The target was a copper-binding protein from Betaproteobacteria, possibly a single domain of it: MKLIHRITTLATLSTMLFALPAMAADGKHVVGDHHKSKYGGVLQEVKEVQYELVAKSDSIAIFVEDHGKKVDSKGATAKVTLLTGKEKSEVMLLPAGENKLQAIGKFDVKSGTKVVSVVTLAGKSGVTARFVVP

The starting binder was a 121-residue nanobody: QVQLQESGGGLVQPGGSLRLSCAASGFTVIDYFMYWVRQAPEKGLEWVSVIMRPGGSTYYADSVKGRFTVSRDNAKNTLYLQMNSLKPEDAAQYYCAKADVPRFLSGFDVRGQGTQVTVSS

Structure prediction before any mutation:
Amino acid sequence: MKLIHRITTLATLSTMLFALPAMAADGKHVVGDHHKSKYGGVLQEVKEVQYELVAKSDSIAIFVEDHGKKVDSKGATAKVTLLTGKEKSEVMLLPAGENKLQAIGKFDVKSGTKVVSVVTLAGKSGVTARFVVP
Amino acid sequence: QVQLQESGGGLVQPGGSLRLSCAASGFTVIDYFMYWVRQAPEKGLEWVSVIMRPGGSTYYADSVKGRFTVSRDNAKNTLYLQMNSLKPEDAAQYYCAKADVPRFLSGFDVRGQGTQVTVSS
């Protein structure tokens, strides 16, 4: 029982701390690997693909790159969920040229707004990327 | 002068079909993002579908995907919405709109009176 409890505690730390240690390590990685934002937004990398969110009250955009190369947005979409306080809204982003998915409109976007995107590139499964508006 | 005229609405039973038309003048539909949006009583506009310029790729709101088909006839300068398997929640005033950028529910150039779709048993 004590050995299982200690192993469970280490596994629990892995579960509770998975985001924390990964976020700290990822913070270090952002500087050295072309992981700097390029479009004035918030960068997230999922399986070596870079998703950069630029979220404003009149525009929501996601730019997609893979190893520093622009990924063509033709045939792609992104479903974006905005959570500002308790208010939740969904927005569909469409190809807007080059590697850009965008919607122009009126959006409840503030510092601290949580953003969950599901980006579906042409012919591929959707990829979830999560952001917090700074 | 840009004009958009919607038609083809009416009263249908649940599960029924309608085909909406949007006749455009003063511009060429292939040069723009062409949208269908709808508004139910006491609700804001809801995005329904878009056909992209010039390649004609189509996208749909999740609530209508698989049931609605947007298309255009460039020779007639006309946009269509084929609506199948209609549900009570599809009842709304339907409008077409043009845009030069991808838009979501704001800044749509809605010029027509729209066409009413009513779904009732």
């Amino acid at each position: 029982m004590k050995l299982i409890h200690r192993i469970t505690t280490l596994a629990t730390l892995s579960t509770m701390l998975f985001a924390l240690p990964a976020m700290a390590a990822d913070g270090k990685h952002v500087v050295g690997d072309h992981h700097k934002s390029k479009y004035g937004g918030v960068l997230q990398e999922v399986k070596e693909v870079q998703y950069e969110l630029v979220a404003k009250s009149d525009s929501i955009a996601i730019f997609v790159e893979d190893h520093g190369k622009k990924v063509d947005s033709k045939g792609a979409t992104a479903k974006v969920t905005l959570l500002t306080g308790k208010e939740k809204s969904e927005v569909m982003l469409l190809p807007a040229g080059e590697n850009k998915l965008q919607a122009i409109g009126k959006f409840d976007v503030k510092s601290g707004t949580k953003v969950v995107s599901v980006v579906t590139l042409a012919g591929k499964s959707g990829v979830t990327a999560r952001f917090v508006v700074p | 002068q840009v004009q958009l005229q919607e038609s083809g609405g009416g009263l249908v039973q649940p599960g029924g079909s309608l085909r909406l038309s949007c006749a455009a003048s003063g511009f060429t539909v292939i040069d723009y993002f062409m949208y269908w949006v709808r508004q139910a009583p006491e609700k804001g506009l809801e995005w329904v579908s878009v056909i992209m310029r010039p390649g004609g790729s189509t996208y749909y709101a999740d609530s209508v995907k698989g049931r609605f088909t947007v298309s255009r006839d460039n020779a007639k300068n006309t946009l269509y919405l084929q609506m199948n398997s209609l549900k009570p929640e599809d009842a709304a005033q339907y409008y077409c709109a043009k845009a030069d950028v991808p838009r979501f529910l704001s800044g749509f150039d809605v010029r027509g009176q729209g066409t009413q779709v009513t779904v009732s048993s």

The site was a patch of strands and adjoining loops. The binder's CDR3 lay along target Ile104, with binder Pro102 and Phe104 hydrogen bonding to it backbone to backbone. CDR2 covered target Thr77, Leu94 and Pro95, while from the framework Trp47 rested on target Met92 and Asp62 formed a salt bridge with target Lys79. Numbering is sequential along each chain and follows no antibody scheme. All structures and binding outcomes here came from prediction, and none was measured.

According to the prediction, mutating tyrosine 59 to leucine in CDR2 made the binder far worse at holding the target. The tyrosine had spanned target Thr77, Leu94 and Pro95, and the mutant could not be placed reliably. A short, branched side chain may have been a poor substitute for a flat ring.

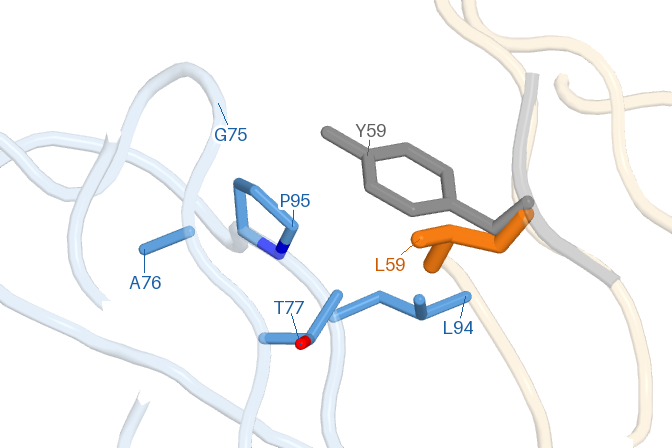
Tyrosine 59 (gray) to leucine (orange), overlaid on the earlier pose, with target Thr77, Leu94 and Pro95 in blue. The close-ups each come from a single predicted structure, whose polar contacts are dashed; the text counts only contacts that most of the models share.

In the modelled complex, proline 102 to methionine in CDR3 reduced affinity. Besides making its backbone hydrogen bond, the proline had sat against target Leu94 and Ala96. Methionine gave no dependable pose, perhaps because the loop needed the restraint of the proline ring.

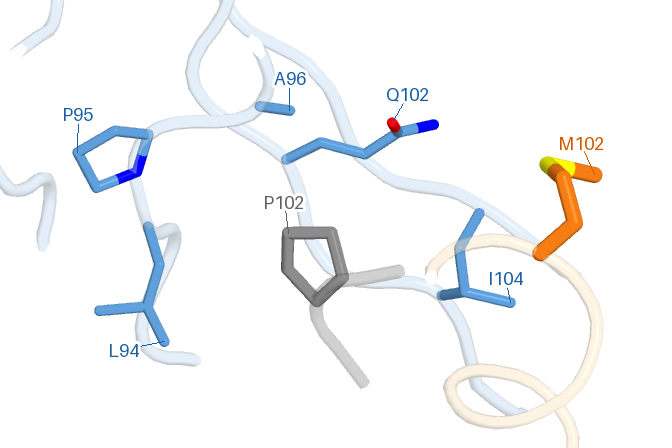
Proline 102 to methionine, overlaid on the earlier pose beside target Leu94, Ala96 and Ile104.

For predicted binding, serine 106 to leucine, further along CDR3, was detrimental. The serine had touched the target loop at Gly105 and Lys106. With no trustworthy model of the mutant complex, the cause remained unclear.

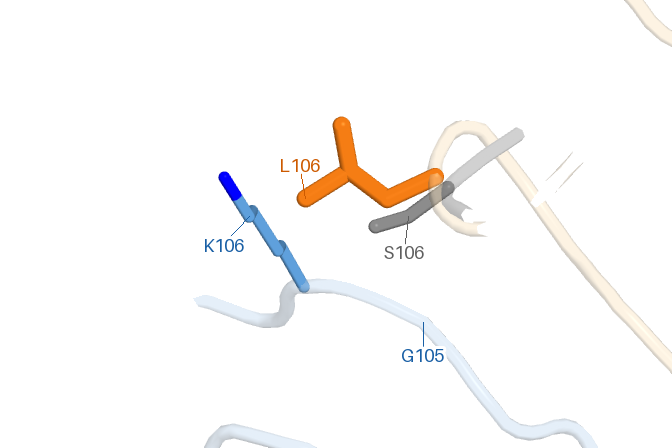
Serine 106 to leucine, set on the earlier pose by target Gly105 and Lys106.

With arginine 103 mutated to isoleucine in CDR3, predicted binding was roughly preserved. Both side chains lay against target Ile104, suggesting that nonpolar contact sufficed in this setting. The pose shifted, however, and binder Ser106 left target Gly105 while gaining a hydrogen bond to the backbone of target Lys106. The starting design remained the current lead.

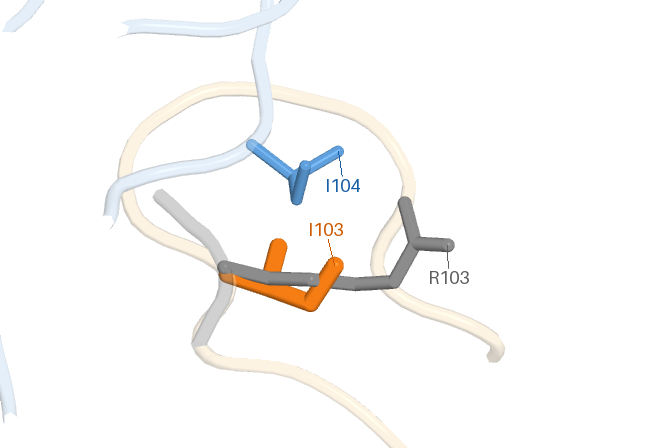
Arginine 103 to isoleucine at target Ile104, with the old binder overlaid on the new pose.

The short version for serine 106 to tryptophan was much better predicted binding. The tryptophan met the same target residues, Gly105 and Lys106, and binder Val50 picked up a contact with target Leu94. Glycine leaves the backbone exposed, and a broad indole plausibly covered that surface better than either serine or leucine could. This mutant became the current lead.

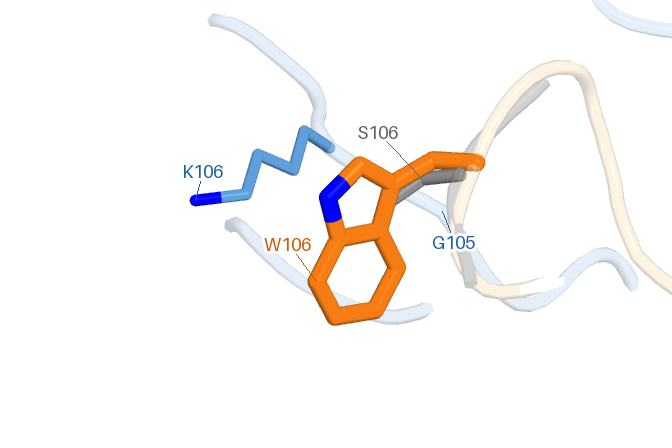
Serine 106 to tryptophan, with target Gly105 and Lys106.

Per the model, phenylalanine 104 to tryptophan in CDR3 probably enhanced recognition of the target. In the current lead, the phenylalanine contacted target Glu90, Val91, Met92 and Phe107. Tryptophan kept those partners and the backbone bond to target Ile104, so the gain presumably came from a larger ring filling this largely nonpolar surface more fully. The mutation was carried forward alongside Trp106.

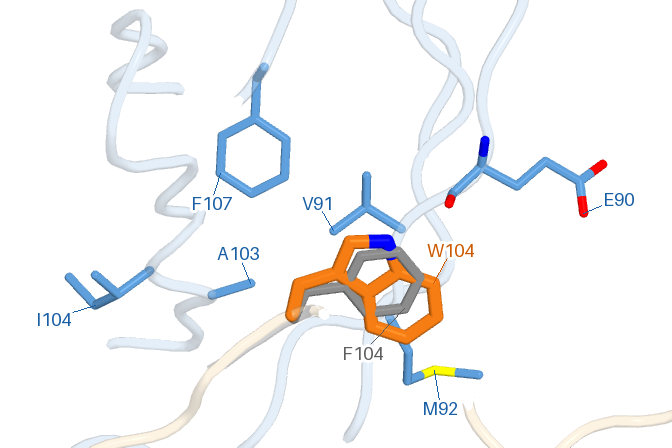
Phenylalanine 104 to tryptophan among target Glu90, Val91, Met92, Ile104 and Phe107.

The prediction for proline 102 to histidine was a binder far worse at holding the target than the current lead. Where proline had fitted against target Leu94 and Ala96, histidine yielded no credible complex. A larger, polar ring on a freer backbone probably suited that nonpolar spot poorly.

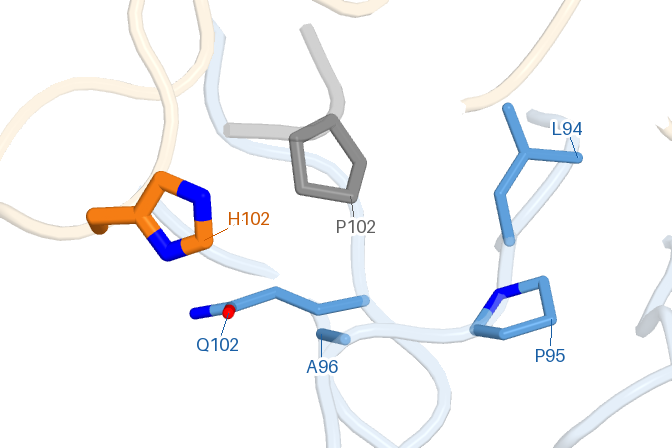
Proline 102 to histidine, superposed on the earlier pose near target Leu94, Ala96 and Gln102.

In the computed complex, tyrosine 59 to histidine was about neutral for affinity. The tyrosine by now touched target Thr77 and Leu94, and histidine kept only Thr77. Elsewhere, binder Phe33 reached target Leu94, binder Pro102 reached target Gln102, and binder Asp62 came near the like charge of target Glu90. Set beside the leucine mutant, this suggested that a flat ring was the useful feature at position 59. The current lead kept its tyrosine.

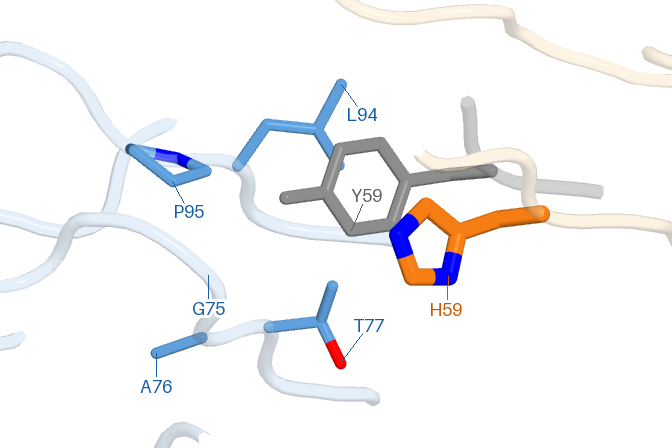
Tyrosine 59 to histidine, with target Thr77, Leu94 and Pro95.

For binding to the target, proline 102 to threonine was predicted to be severely detrimental. Threonine is close to proline in size, yet no reliable pose emerged to reproduce the contacts with target Leu94, Ala96 and Ile104. Excess bulk therefore seemed insufficient to explain the sensitivity here, which pointed toward proline's shape and rigidity.

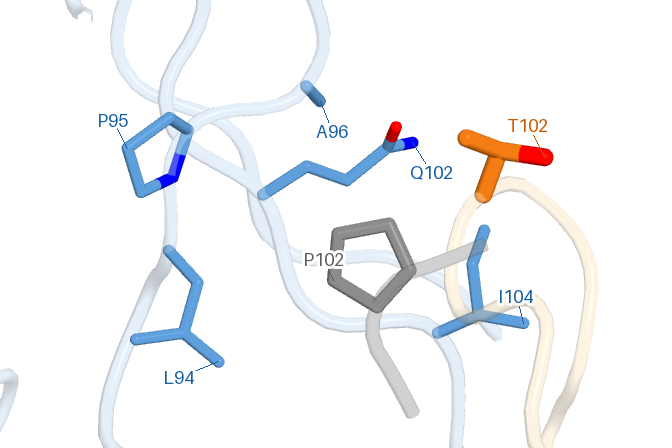
Proline 102 to threonine, overlaid on the earlier pose with target Leu94, Ala96 and Ile104.

With tryptophan 106 mutated back to serine, predicted binding was greatly diminished. The serine touched target Lys106 and hydrogen bonded to its backbone, but the contact with target Gly105 was gone. That polar bond apparently could not replace the indole's broad coverage.

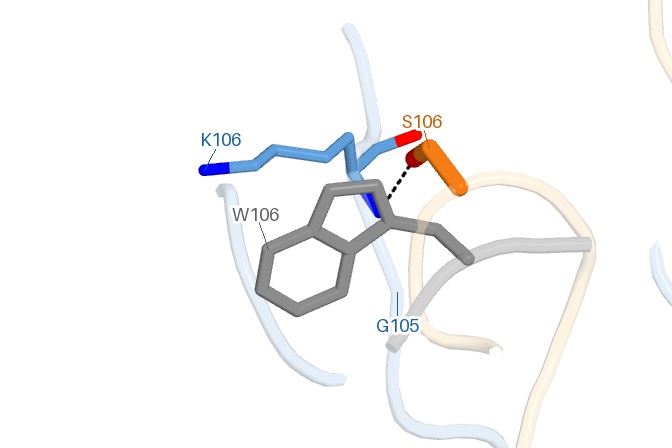
Tryptophan 106 to serine beside target Gly105 and Lys106.

In short, tryptophan 104 to tyrosine was expected to bind worse. Tyrosine retained the contacts with target Glu90, Val91, Met92 and Phe107 and the backbone bond to target Ile104, and even added a hydrogen bond to the Glu90 backbone. Binder Pro102, however, came away from target Leu94. That loss, or the smaller and more polar ring, may have outweighed the new bond.

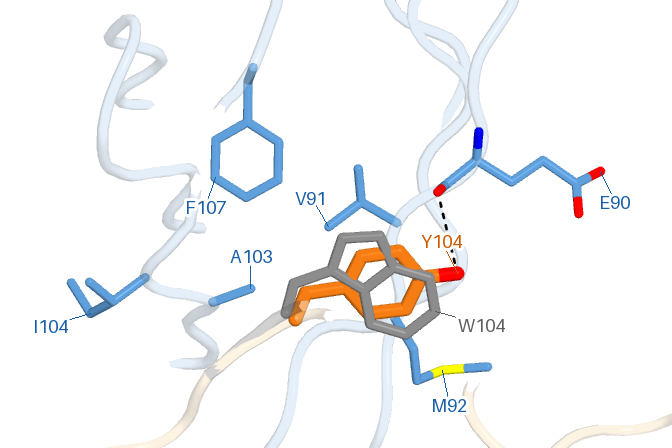
Tryptophan 104 to tyrosine, with target Glu90, Val91, Met92, Ile104 and Phe107.

Per the model, tryptophan 104 to glycine probably impaired recognition severely. No side chain remained to cover target Glu90, Val91, Met92 and Phe107, and the binder found no convincing placement. Glycine may also have loosened the backbone that had paired with target Ile104.

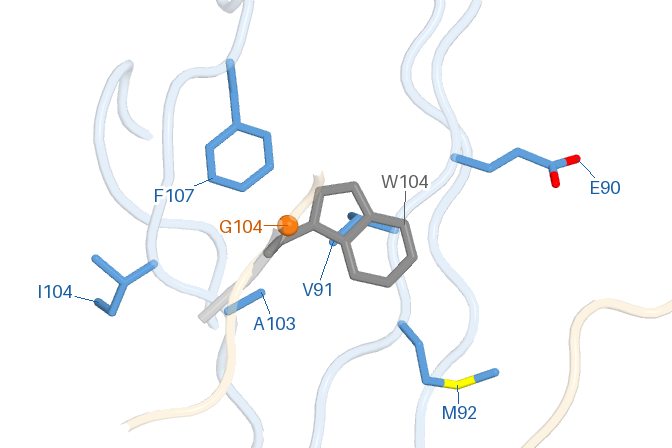
Tryptophan 104 to glycine, set on the earlier pose among target Glu90, Val91, Met92 and Phe107.

According to the prediction, proline 102 to tyrosine left the binder far less able to hold the target. A bulky aromatic replaced the compact ring that had rested on target Leu94 and Ala96, and the complex could not be modelled with confidence. Lost backbone restraint was again a plausible cause, possibly compounded by crowding.

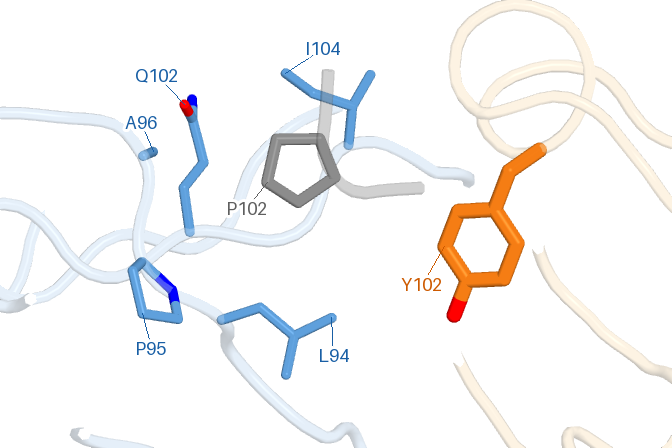
Proline 102 to tyrosine, superposed on the earlier pose by target Leu94, Ala96 and Ile104.

For the complex, tyrosine 35 to leucine in CDR1 brought a large drop in predicted affinity. The tyrosine had only grazed target Leu94, yet the mutant had no reliable pose, so direct contacts did not explain the result. The ring might have supported the binder's own loops, though that was conjecture.

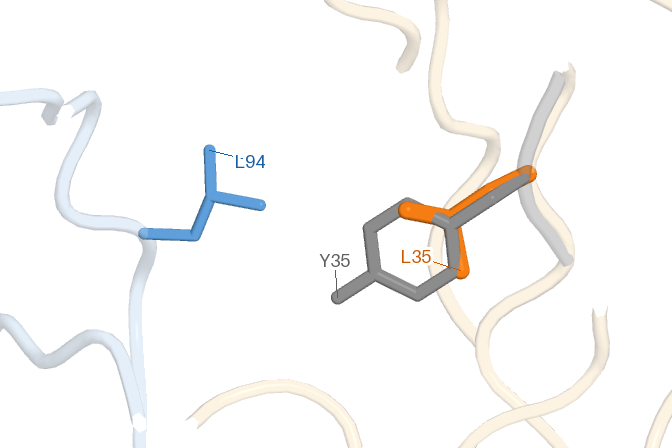
Tyrosine 35 to leucine, overlaid on the earlier pose near target Leu94.

For predicted binding, arginine 103 to isoleucine, now made alongside both new tryptophans, was strongly detrimental. The arginine had leaned on target Ile104, and this time the isoleucine mutant could not be placed with any assurance. The same mutation had been neutral in the starting design but had shifted the pose, and perhaps the bulkier CDR3 could no longer accommodate that movement.

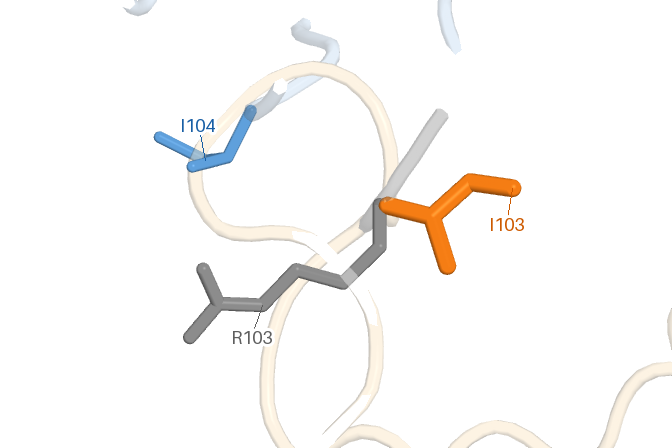
Arginine 103 to isoleucine, set on the earlier pose at target Ile104.

With tryptophan 104 mutated to alanine, computed binding was sharply diminished. Alanine kept the backbone bond to target Ile104 and a contact with target Phe107, but fell short of target Glu90, Val91 and Met92. Binder Pro102 also lost target Ala96, and binder Arg103 lost target Ile104. Backbone pairing alone appeared insufficient, and the large ring probably helped seat its neighbours too.

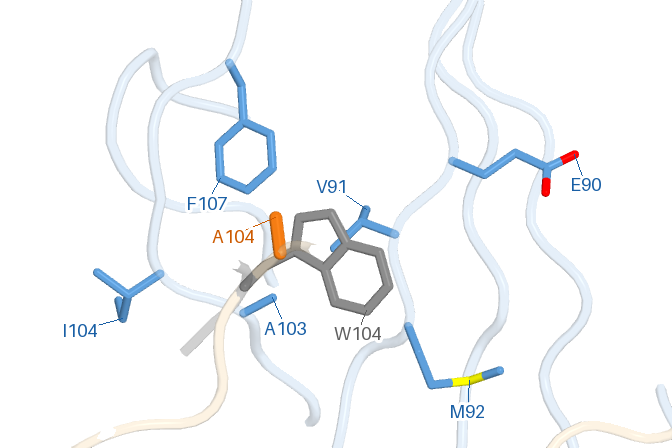
Tryptophan 104 to alanine, with target Glu90, Val91, Met92, Ile104 and Phe107.

The best design overall combined serine 106 to tryptophan with phenylalanine 104 to tryptophan. It was predicted to bind far better than the start, with moderate confidence in the modelled interface.

Its sequence was: QVQLQESGGGLVQPGGSLRLSCAASGFTVIDYFMYWVRQAPEKGLEWVSVIMRPGGSTYYADSVKGRFTVSRDNAKNTLYLQMNSLKPEDAAQYYCAKADVPRWLWGFDVRGQGTQVTVSS

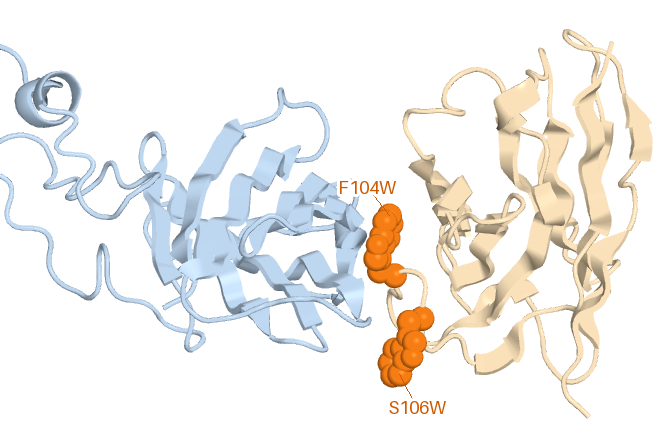
The whole final complex, with the target in pale blue, the binder in pale orange, and binder Trp104 and Trp106 as orange spheres.

The predictions favored a CDR3 paired backbone to backbone with target Ile104 and equipped with large, flat side chains. Tryptophan did best at binder position 104, over target Glu90, Val91, Met92 and Phe107, and at position 106, against target Gly105 and Lys106. Position 102 called for proline against target Leu94 and Ala96, since every replacement tried fared worse. Position 59 favored a ring beside target Thr77, either tyrosine or histidine. Binder Tyr35 was best left alone, as was Arg103 once both tryptophans were present, while the framework contacts from Trp47 and Asp62 persisted but were never tested by mutation. The changes to avoid, by these predictions, were replacing the proline, putting leucine at positions 35, 59 or 106, and trading either CDR3 tryptophan for a smaller side chain, even one that added a hydrogen bond.